# Side-chain swaps in an antibody Fv against a Bradyrhizobium phage protein

The target is a phage protein from Bradyrhizobium, possibly a single domain of it.

Target sequence: MPFSVRGYYADRPQMVTKETARRAFAKAVEWHVVERFTDVTVSDGKKSYSIDEFSLAMAHQEIANTVEAAAELGPKGEGEMKFNSTTRAT

Starting Fv, numbered sequentially along each chain: VH: EVQLVESGGGLVKPGGSLKLSCAASGFIITFYEMSWVRQSPEKRLEWVATIIAILGRTYYPDSVKGRFTISRDNAKNTLYLQMSSLRSDDTAIYYCTRIVLSRISMDYWGQGTILTVSS VL: DIVVTQSPKFMSTSAGDRVSITCKARQDINNNLNWYQQKPGQSPKLLIYRASNRHTGVPDRFTGSGSGTDFTLTISSVQSEDVADYFCQQYKKYPWTFGAGTKLELK

Predicted complex (target, then binder):
């Protein structure tokens, strides 16, 4: 479901749609912080979020994704699984 | 608990280079706007770099543009400031800051790391 | 660049006094002004955002006011823990700029 980003520039309403939450958030941040639009919101079709609310919702989703990925280390892990900080370009 | 911990400061000769790091905890750095602010020996505060959330577009004042590069490593949750062509007037305490998006204000500051540029 | 000018540079006062610090922008910045407090030996901390809103945990003796070009930070009854440097900062446009600071001391 596409996301709607709404805001006002020079008191004129603007709206764009984005296919993903990340792209919608990126546009909302650009409008609010860089372009200085007012009343910037993101909608998923059911709820309208402030930029801070949407940021928090995305952060919670990212944490949930990380927890799911860590579950791969279950009982068959190598005993003392350690995070390797020498990661090369991915 | 939100924390920002800067490191990498030191003594450098004019013309030299140095990379500062800021380890972030208690939040995901990708979803916040992050900045570096420096404080001179005379206690003057100067904004020196910003990287915006998600897109990662960067902004600099003319005083450091072309010499400083802000970047981040999302996997390590760490912000960086790469500095080159250093001058004596770059001597300062360098703070890492987090920006509250709706308020466009720096709600958390690290303890700072000291850069001294001297012959 | 939008220059912001603070006054006074130094202030010596007695505990319980009311003090005011002014910040003047060279051009209209609407309400795009923050105030920061820096206690001796510490990093700056956010005090007031958007000209007049107290950050979480800031005592109500701190009041920000003004808009456009003239802004004021008022401390209604100075406490010993208020000894600090105070900085205003505009964010209307890049580059973001800070005032030169005001040092508050107790007699």

All structures and binding outcomes described here are computed predictions, and none is a measurement.

## Variant 1: heavy-chain I54→T

Heavy-chain I54→T, in CDR-H2, reduces predicted binding relative to the starting design, which is the first incumbent. The swap replaces a hydrophobic side chain with a smaller, more polar one. Neither Fv is placed reliably on the target, so contacts cannot explain the drop. I54 stays.

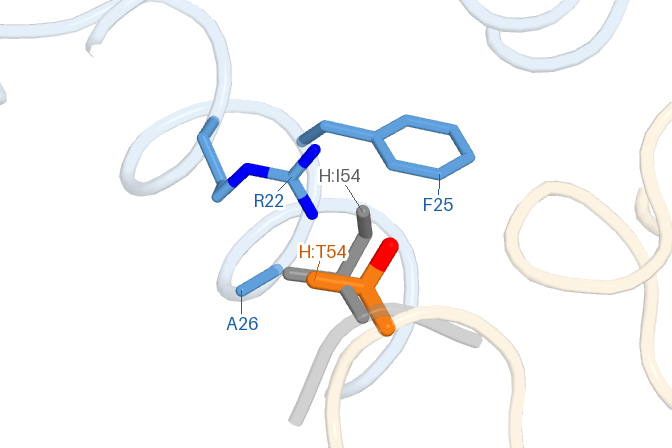
Heavy-chain I54→T with target R22, F25 and A26, showing the old side chain in gray, the new one in orange and target residues in blue. The close-ups each come from a single predicted structure, whose polar contacts are dashed; the text goes by what most predictions agree on, which may be fewer bonds.

## Variant 2: heavy-chain L101→R

With heavy-chain L101→R in CDR-H3, predicted affinity is lower. The binding mode remains unresolved, so it is only an inference that this position prefers a nonpolar side chain to a long, charged one. L101 is retained.

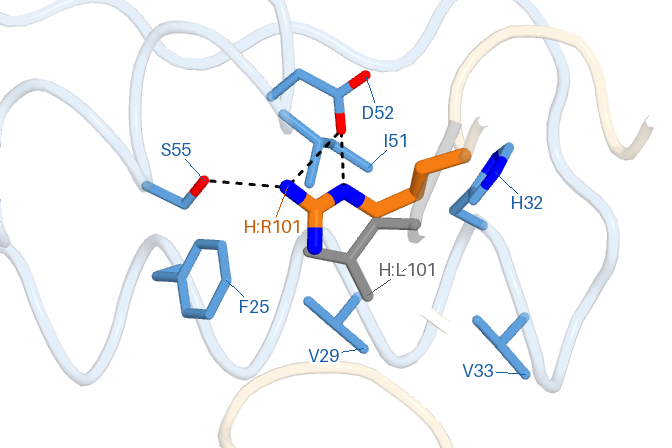
Heavy-chain L101→R with target F25, V29, H32, I51 and D52.

## Variant 3: heavy-chain S102→N

Heavy-chain S102→N, also in CDR-H3, underperforms the incumbent in silico. Asparagine is polar like serine but takes more room. Bulk may be the problem, although there is no dependable model of the complex to check this against. The swap is dropped.

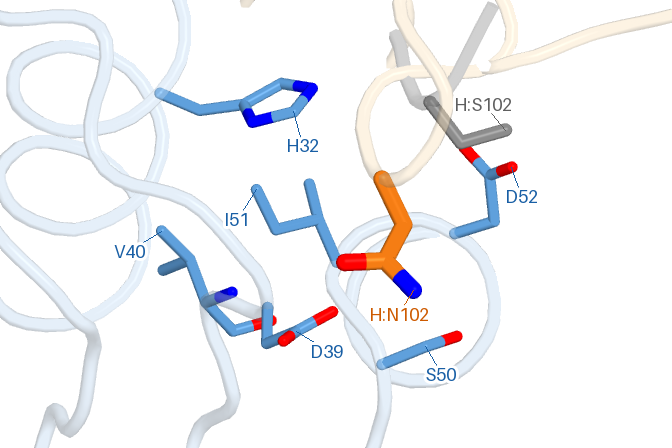
Heavy-chain S102→N with target H32, I51 and D52.

## Variant 4: heavy-chain T30→S, I52→L, Y59→T and light-chain Y91→F

Combining heavy-chain T30→S (CDR-H1), I52→L and Y59→T (both CDR-H2) with light-chain Y91→F (CDR-L3) reduces predicted binding. Three swaps trim side chains and I52→L shifts a branch point. The placement is still uncertain and no single swap can be blamed. The starting design remains the incumbent.

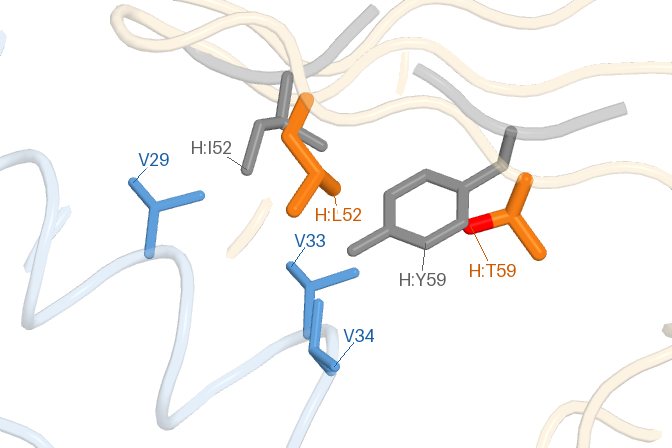
Heavy-chain I52→L and Y59→T with target V29, V33 and V34.

## Variant 5: heavy-chain T30→E, V100→K, S102→G and light-chain N32→D

When heavy-chain T30→E, V100→K and S102→G are joined by light-chain N32→D (CDR-L1), the modelled interface improves. The previously unsettled Fv now adopts a defined position.

Heavy-chain E30 forms a salt bridge with target R22, on a helix, and light-chain D32 forms another with target R36, in a loop. In CDR-H3, heavy-chain K100 lies against target D52, and the backbone of heavy-chain G102 hydrogen-bonds to the same aspartate. The new charges complement their neighbours, and glycine may let the loop approach more closely. Credit belongs to the set, and all four swaps pass into the new incumbent.

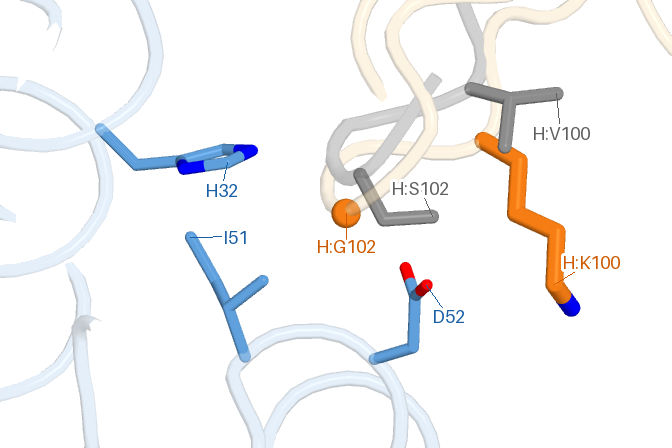
Heavy-chain S102→G and V100→K with target H32, I51 and D52.

## Variant 6: heavy-chain G102→K

Predicted affinity is much lower with heavy-chain G102→K. The backbone hydrogen bond to target D52 is lost along with any well-defined binding mode. A lysine might seem a natural partner for that aspartate, but this result and the earlier asparagine suggest that the position needs a small residue, for space or for backbone flexibility. G102 stays.

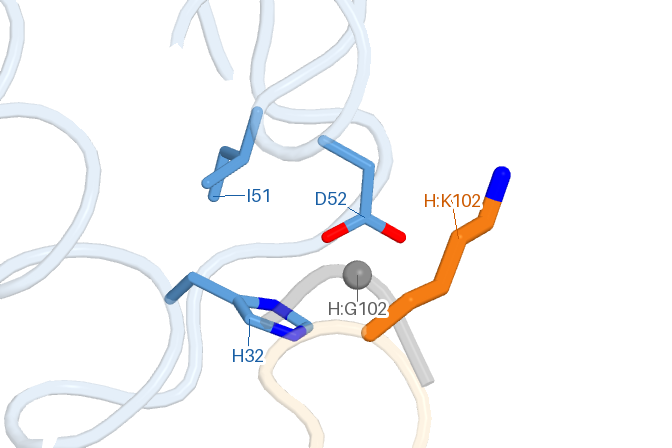
Heavy-chain G102→K with target H32, I51 and D52.

## Variant 7: light-chain D32→N

Reverting light-chain D32→N leaves predicted binding essentially unchanged. The salt bridge with target R36 disappears, and the neutral amide makes no persistent contact in its place. This ion pair therefore seems dispensable, and the gain in variant 5 probably comes mainly from the heavy-chain swaps. The incumbent keeps D32.

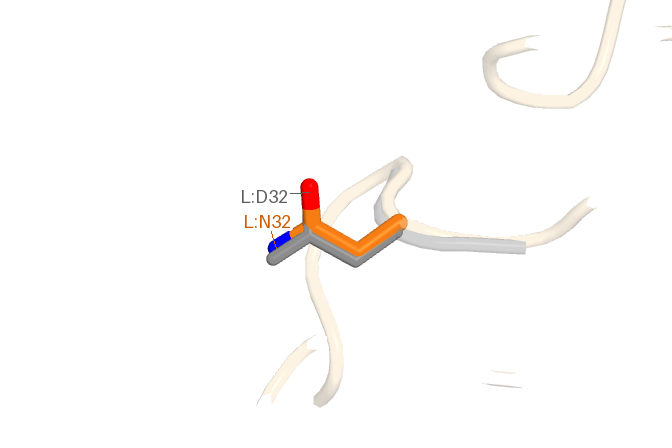
Light-chain D32→N, with the old binder laid onto the new pose and no target residue near enough to draw.

## Variant 8: heavy-chain I52→V, I54→V, Y59→E and light-chain Y91→F

The modelled interface deteriorates sharply with heavy-chain I52→V, I54→V and Y59→E plus light-chain Y91→F. In the incumbent, heavy-chain I54 rests on target R22, F25 and A26. Heavy-chain I52 grazes target V29 and V33, heavy-chain Y59 grazes target V34, and light-chain Y91 makes a backbone hydrogen bond to target R36.

The variant has no reliable placement. Shortening both isoleucines and bringing a charge near a valine could weaken the cover over this largely nonpolar helical face, but the effects cannot be separated. None of the swaps is kept.

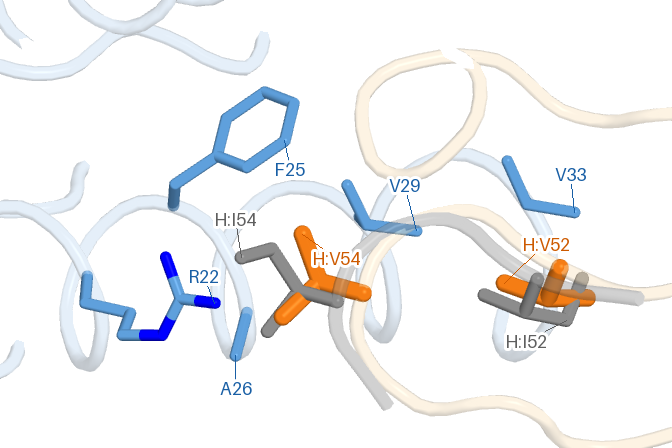
Heavy-chain I54→V and I52→V with target R22, F25, A26, V29 and V33.

## Variant 9: heavy-chain I28→L, F31→W, L101→F and R103→K

Heavy-chain I28→L, F31→W, L101→F and R103→K together underperform by a wide margin in silico. In the incumbent's CDR-H1, I28 sits against target A59 and E62, while F31 contacts target F25, M58 and A59 and makes a backbone hydrogen bond to target S55. In CDR-H3, L101 meets target F25 and I51, with backbone hydrogen bonds to target H32 and D52, and R103 only brushes target D52.

Although each swap preserves chemical class, the binding mode becomes uncertain. Larger aromatics at heavy-chain positions 31 and 101 may crowd the space around target F25, but neither is tested alone. The incumbent stands.

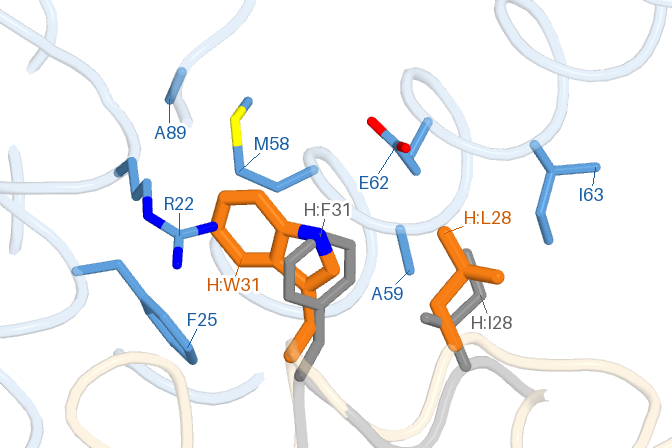
Heavy-chain F31→W and I28→L with target F25, M58, A59 and E62.

## Variant 10: heavy-chain E33→M

Heavy-chain E33→M, in CDR-H1, greatly improves predicted binding. The glutamate makes only glancing contact with target V33, whereas methionine settles against it. Heavy-chain L101 also gains contact with target V29, though it gives up its backbone hydrogen bond to target D52.

A carboxylate is costly to bury beside a valine, and a flexible nonpolar side chain can mould itself to one. Relief of that mismatch is the likely source of the gain. M33 is carried forward in the new incumbent.

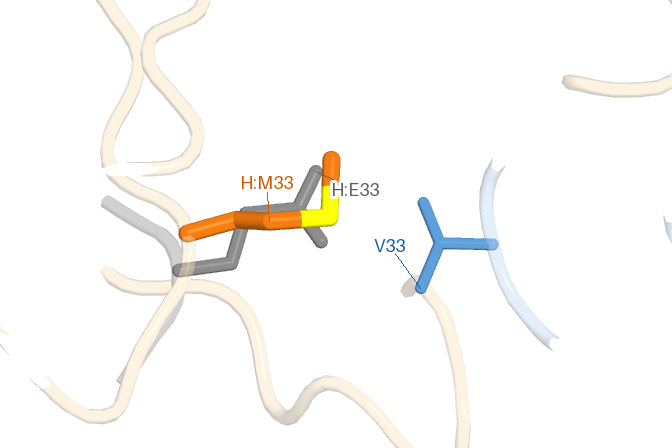
Heavy-chain E33→M with target V33.

## Variant 11: heavy-chain A53→V

Predicted affinity is about the same after heavy-chain A53→V in CDR-H2. Neither residue engages the target steadily, but other contacts shift. Heavy-chain I52 and R57 gain packing against target V33 and V34, respectively. The salt bridge from heavy-chain R57 to target E30 is lost, as are the backbone hydrogen bonds from heavy-chain F31 to target S55 and from heavy-chain G102 to target H32. These changes may offset one another, and A53 is retained.

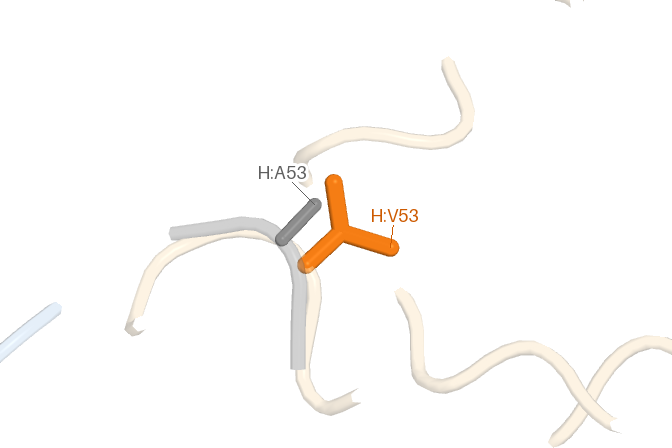
Heavy-chain A53→V, with no target residue within drawing range.

## Variant 12: heavy-chain G26→L

Heavy-chain G26→L, in CDR-H1, performs on a par with the incumbent in silico. Neither glycine nor leucine holds a lasting contact with the target here, so the added hydrophobic bulk apparently finds nothing to bury against. G26 stays.

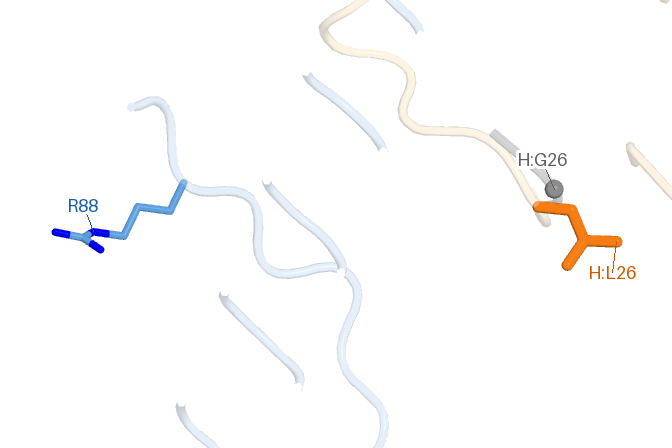
Heavy-chain G26→L with target R88.

## Variant 13: heavy-chain I52→R

With heavy-chain I52→R, predicted binding is strongly reduced. Isoleucine lightly touches target V29, V33 and V34, whereas the arginine variant cannot be placed with confidence. A large, charged group probably suits this valine patch poorly, showing how a position with only light contacts can still be restrictive. I52 is kept.

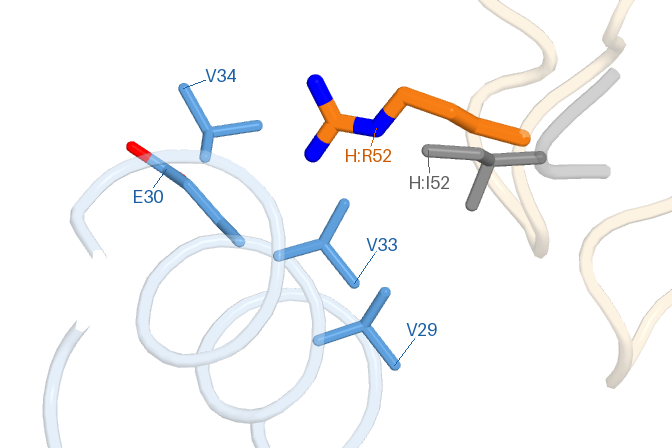
Heavy-chain I52→R with target V29, E30, V33 and V34.

## Variant 14: light-chain Y91→F

Made alone, light-chain Y91→F leaves predicted binding about unchanged. Phenylalanine preserves the backbone hydrogen bond to target R36, which does not need the tyrosine hydroxyl. This suggests that the losses in variants 4 and 8 arise from their heavy-chain swaps, although the backgrounds differ. The incumbent retains Y91.

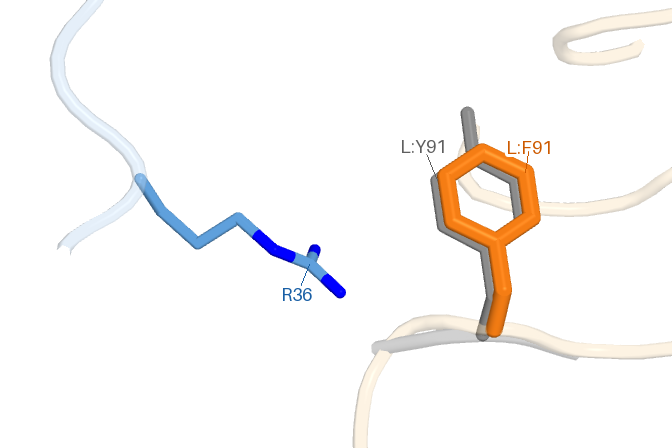
Light-chain Y91→F with target R36.

## Variant 15: heavy-chain Y32→S

Heavy-chain Y32→S, in CDR-H1, outperforms the incumbent in silico. Tyrosine only skims target S55 and L56, and serine makes no stable contact, so the benefit appears indirect. Heavy-chain L101 regains its backbone hydrogen bond to target D52, and heavy-chain I104 comes to rest against target R36. Meanwhile, heavy-chain L55 loses contact with target V29, and light-chain K92 loses a backbone hydrogen bond to target R36. Removing the ring may let CDR-H3 seat better. S32 is carried forward.

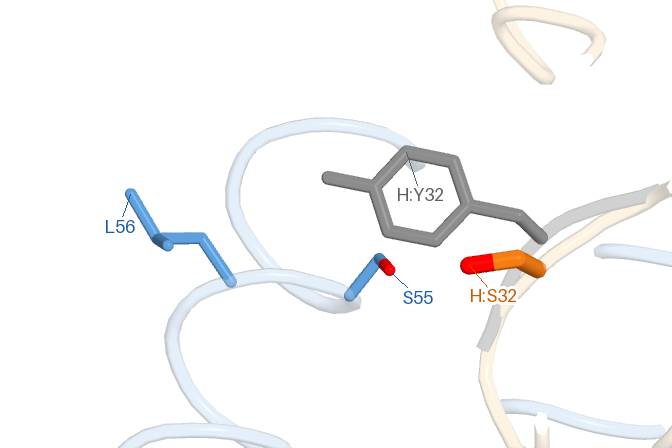
Heavy-chain Y32→S with target S55 and L56.

## The resulting design

Variant 15 is the best design overall. It carries heavy-chain T30→E, Y32→S, E33→M, V100→K and S102→G, together with light-chain N32→D. Its predicted binding is far better than that of the starting Fv, and its interface is modelled with confidence.

Final sequence: VH: EVQLVESGGGLVKPGGSLKLSCAASGFIIEFSMMSWVRQSPEKRLEWVATIIAILGRTYYPDSVKGRFTISRDNAKNTLYLQMSSLRSDDTAIYYCTRIKLGRISMDYWGQGTILTVSS VL: DIVVTQSPKFMSTSAGDRVSITCKARQDINNDLNWYQQKPGQSPKLLIYRASNRHTGVPDRFTGSGSGTDFTLTISSVQSEDVADYFCQQYKKYPWTFGAGTKLELK

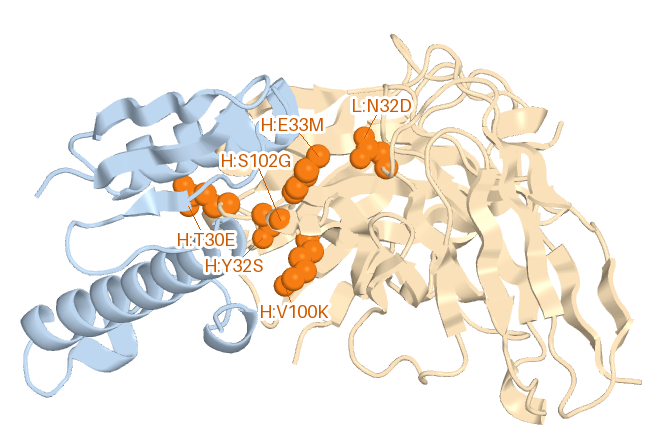
The whole final complex, with the target in pale blue, the binder in pale orange and side chains that differ from the start as orange spheres.

## What the predictions favor

The predictions favor a nonpolar core, supplied by the heavy chain, against the target's helices. Heavy-chain F31 and L101 flank target F25, heavy-chain I54 covers target R22, F25, A26 and V29, and heavy-chain M33 meets target V33, the clearest gain from a single swap. Heavy-chain I28 and L55 extend the packing to target A59 and A26, respectively.

Around target H32 and D52, the models favor backbone hydrogen bonds from heavy-chain L101 and G102, with K100 alongside. Glycine is the preferred residue among those tried at heavy-chain position 102, and serine is preferred to tyrosine at heavy-chain position 32.

Complementary charges border the core: heavy-chain E30 pairs with target R22, and heavy-chain R57 with target E30. The salt bridge from light-chain D32 to target R36 appears optional, as does the hydroxyl of light-chain Y91. Heavy-chain G26, K76 and N77 also reach target T87, N84 and R88, respectively, but the value of those contacts is not established.

The predictions argue against the charged residues tried at heavy-chain positions 33, 52 and 101, threonine at 54 and bulk at 102. They also counsel caution, on the evidence of combined swaps only, about shortening the CDR-H2 isoleucines or enlarging the side chains that flank target F25.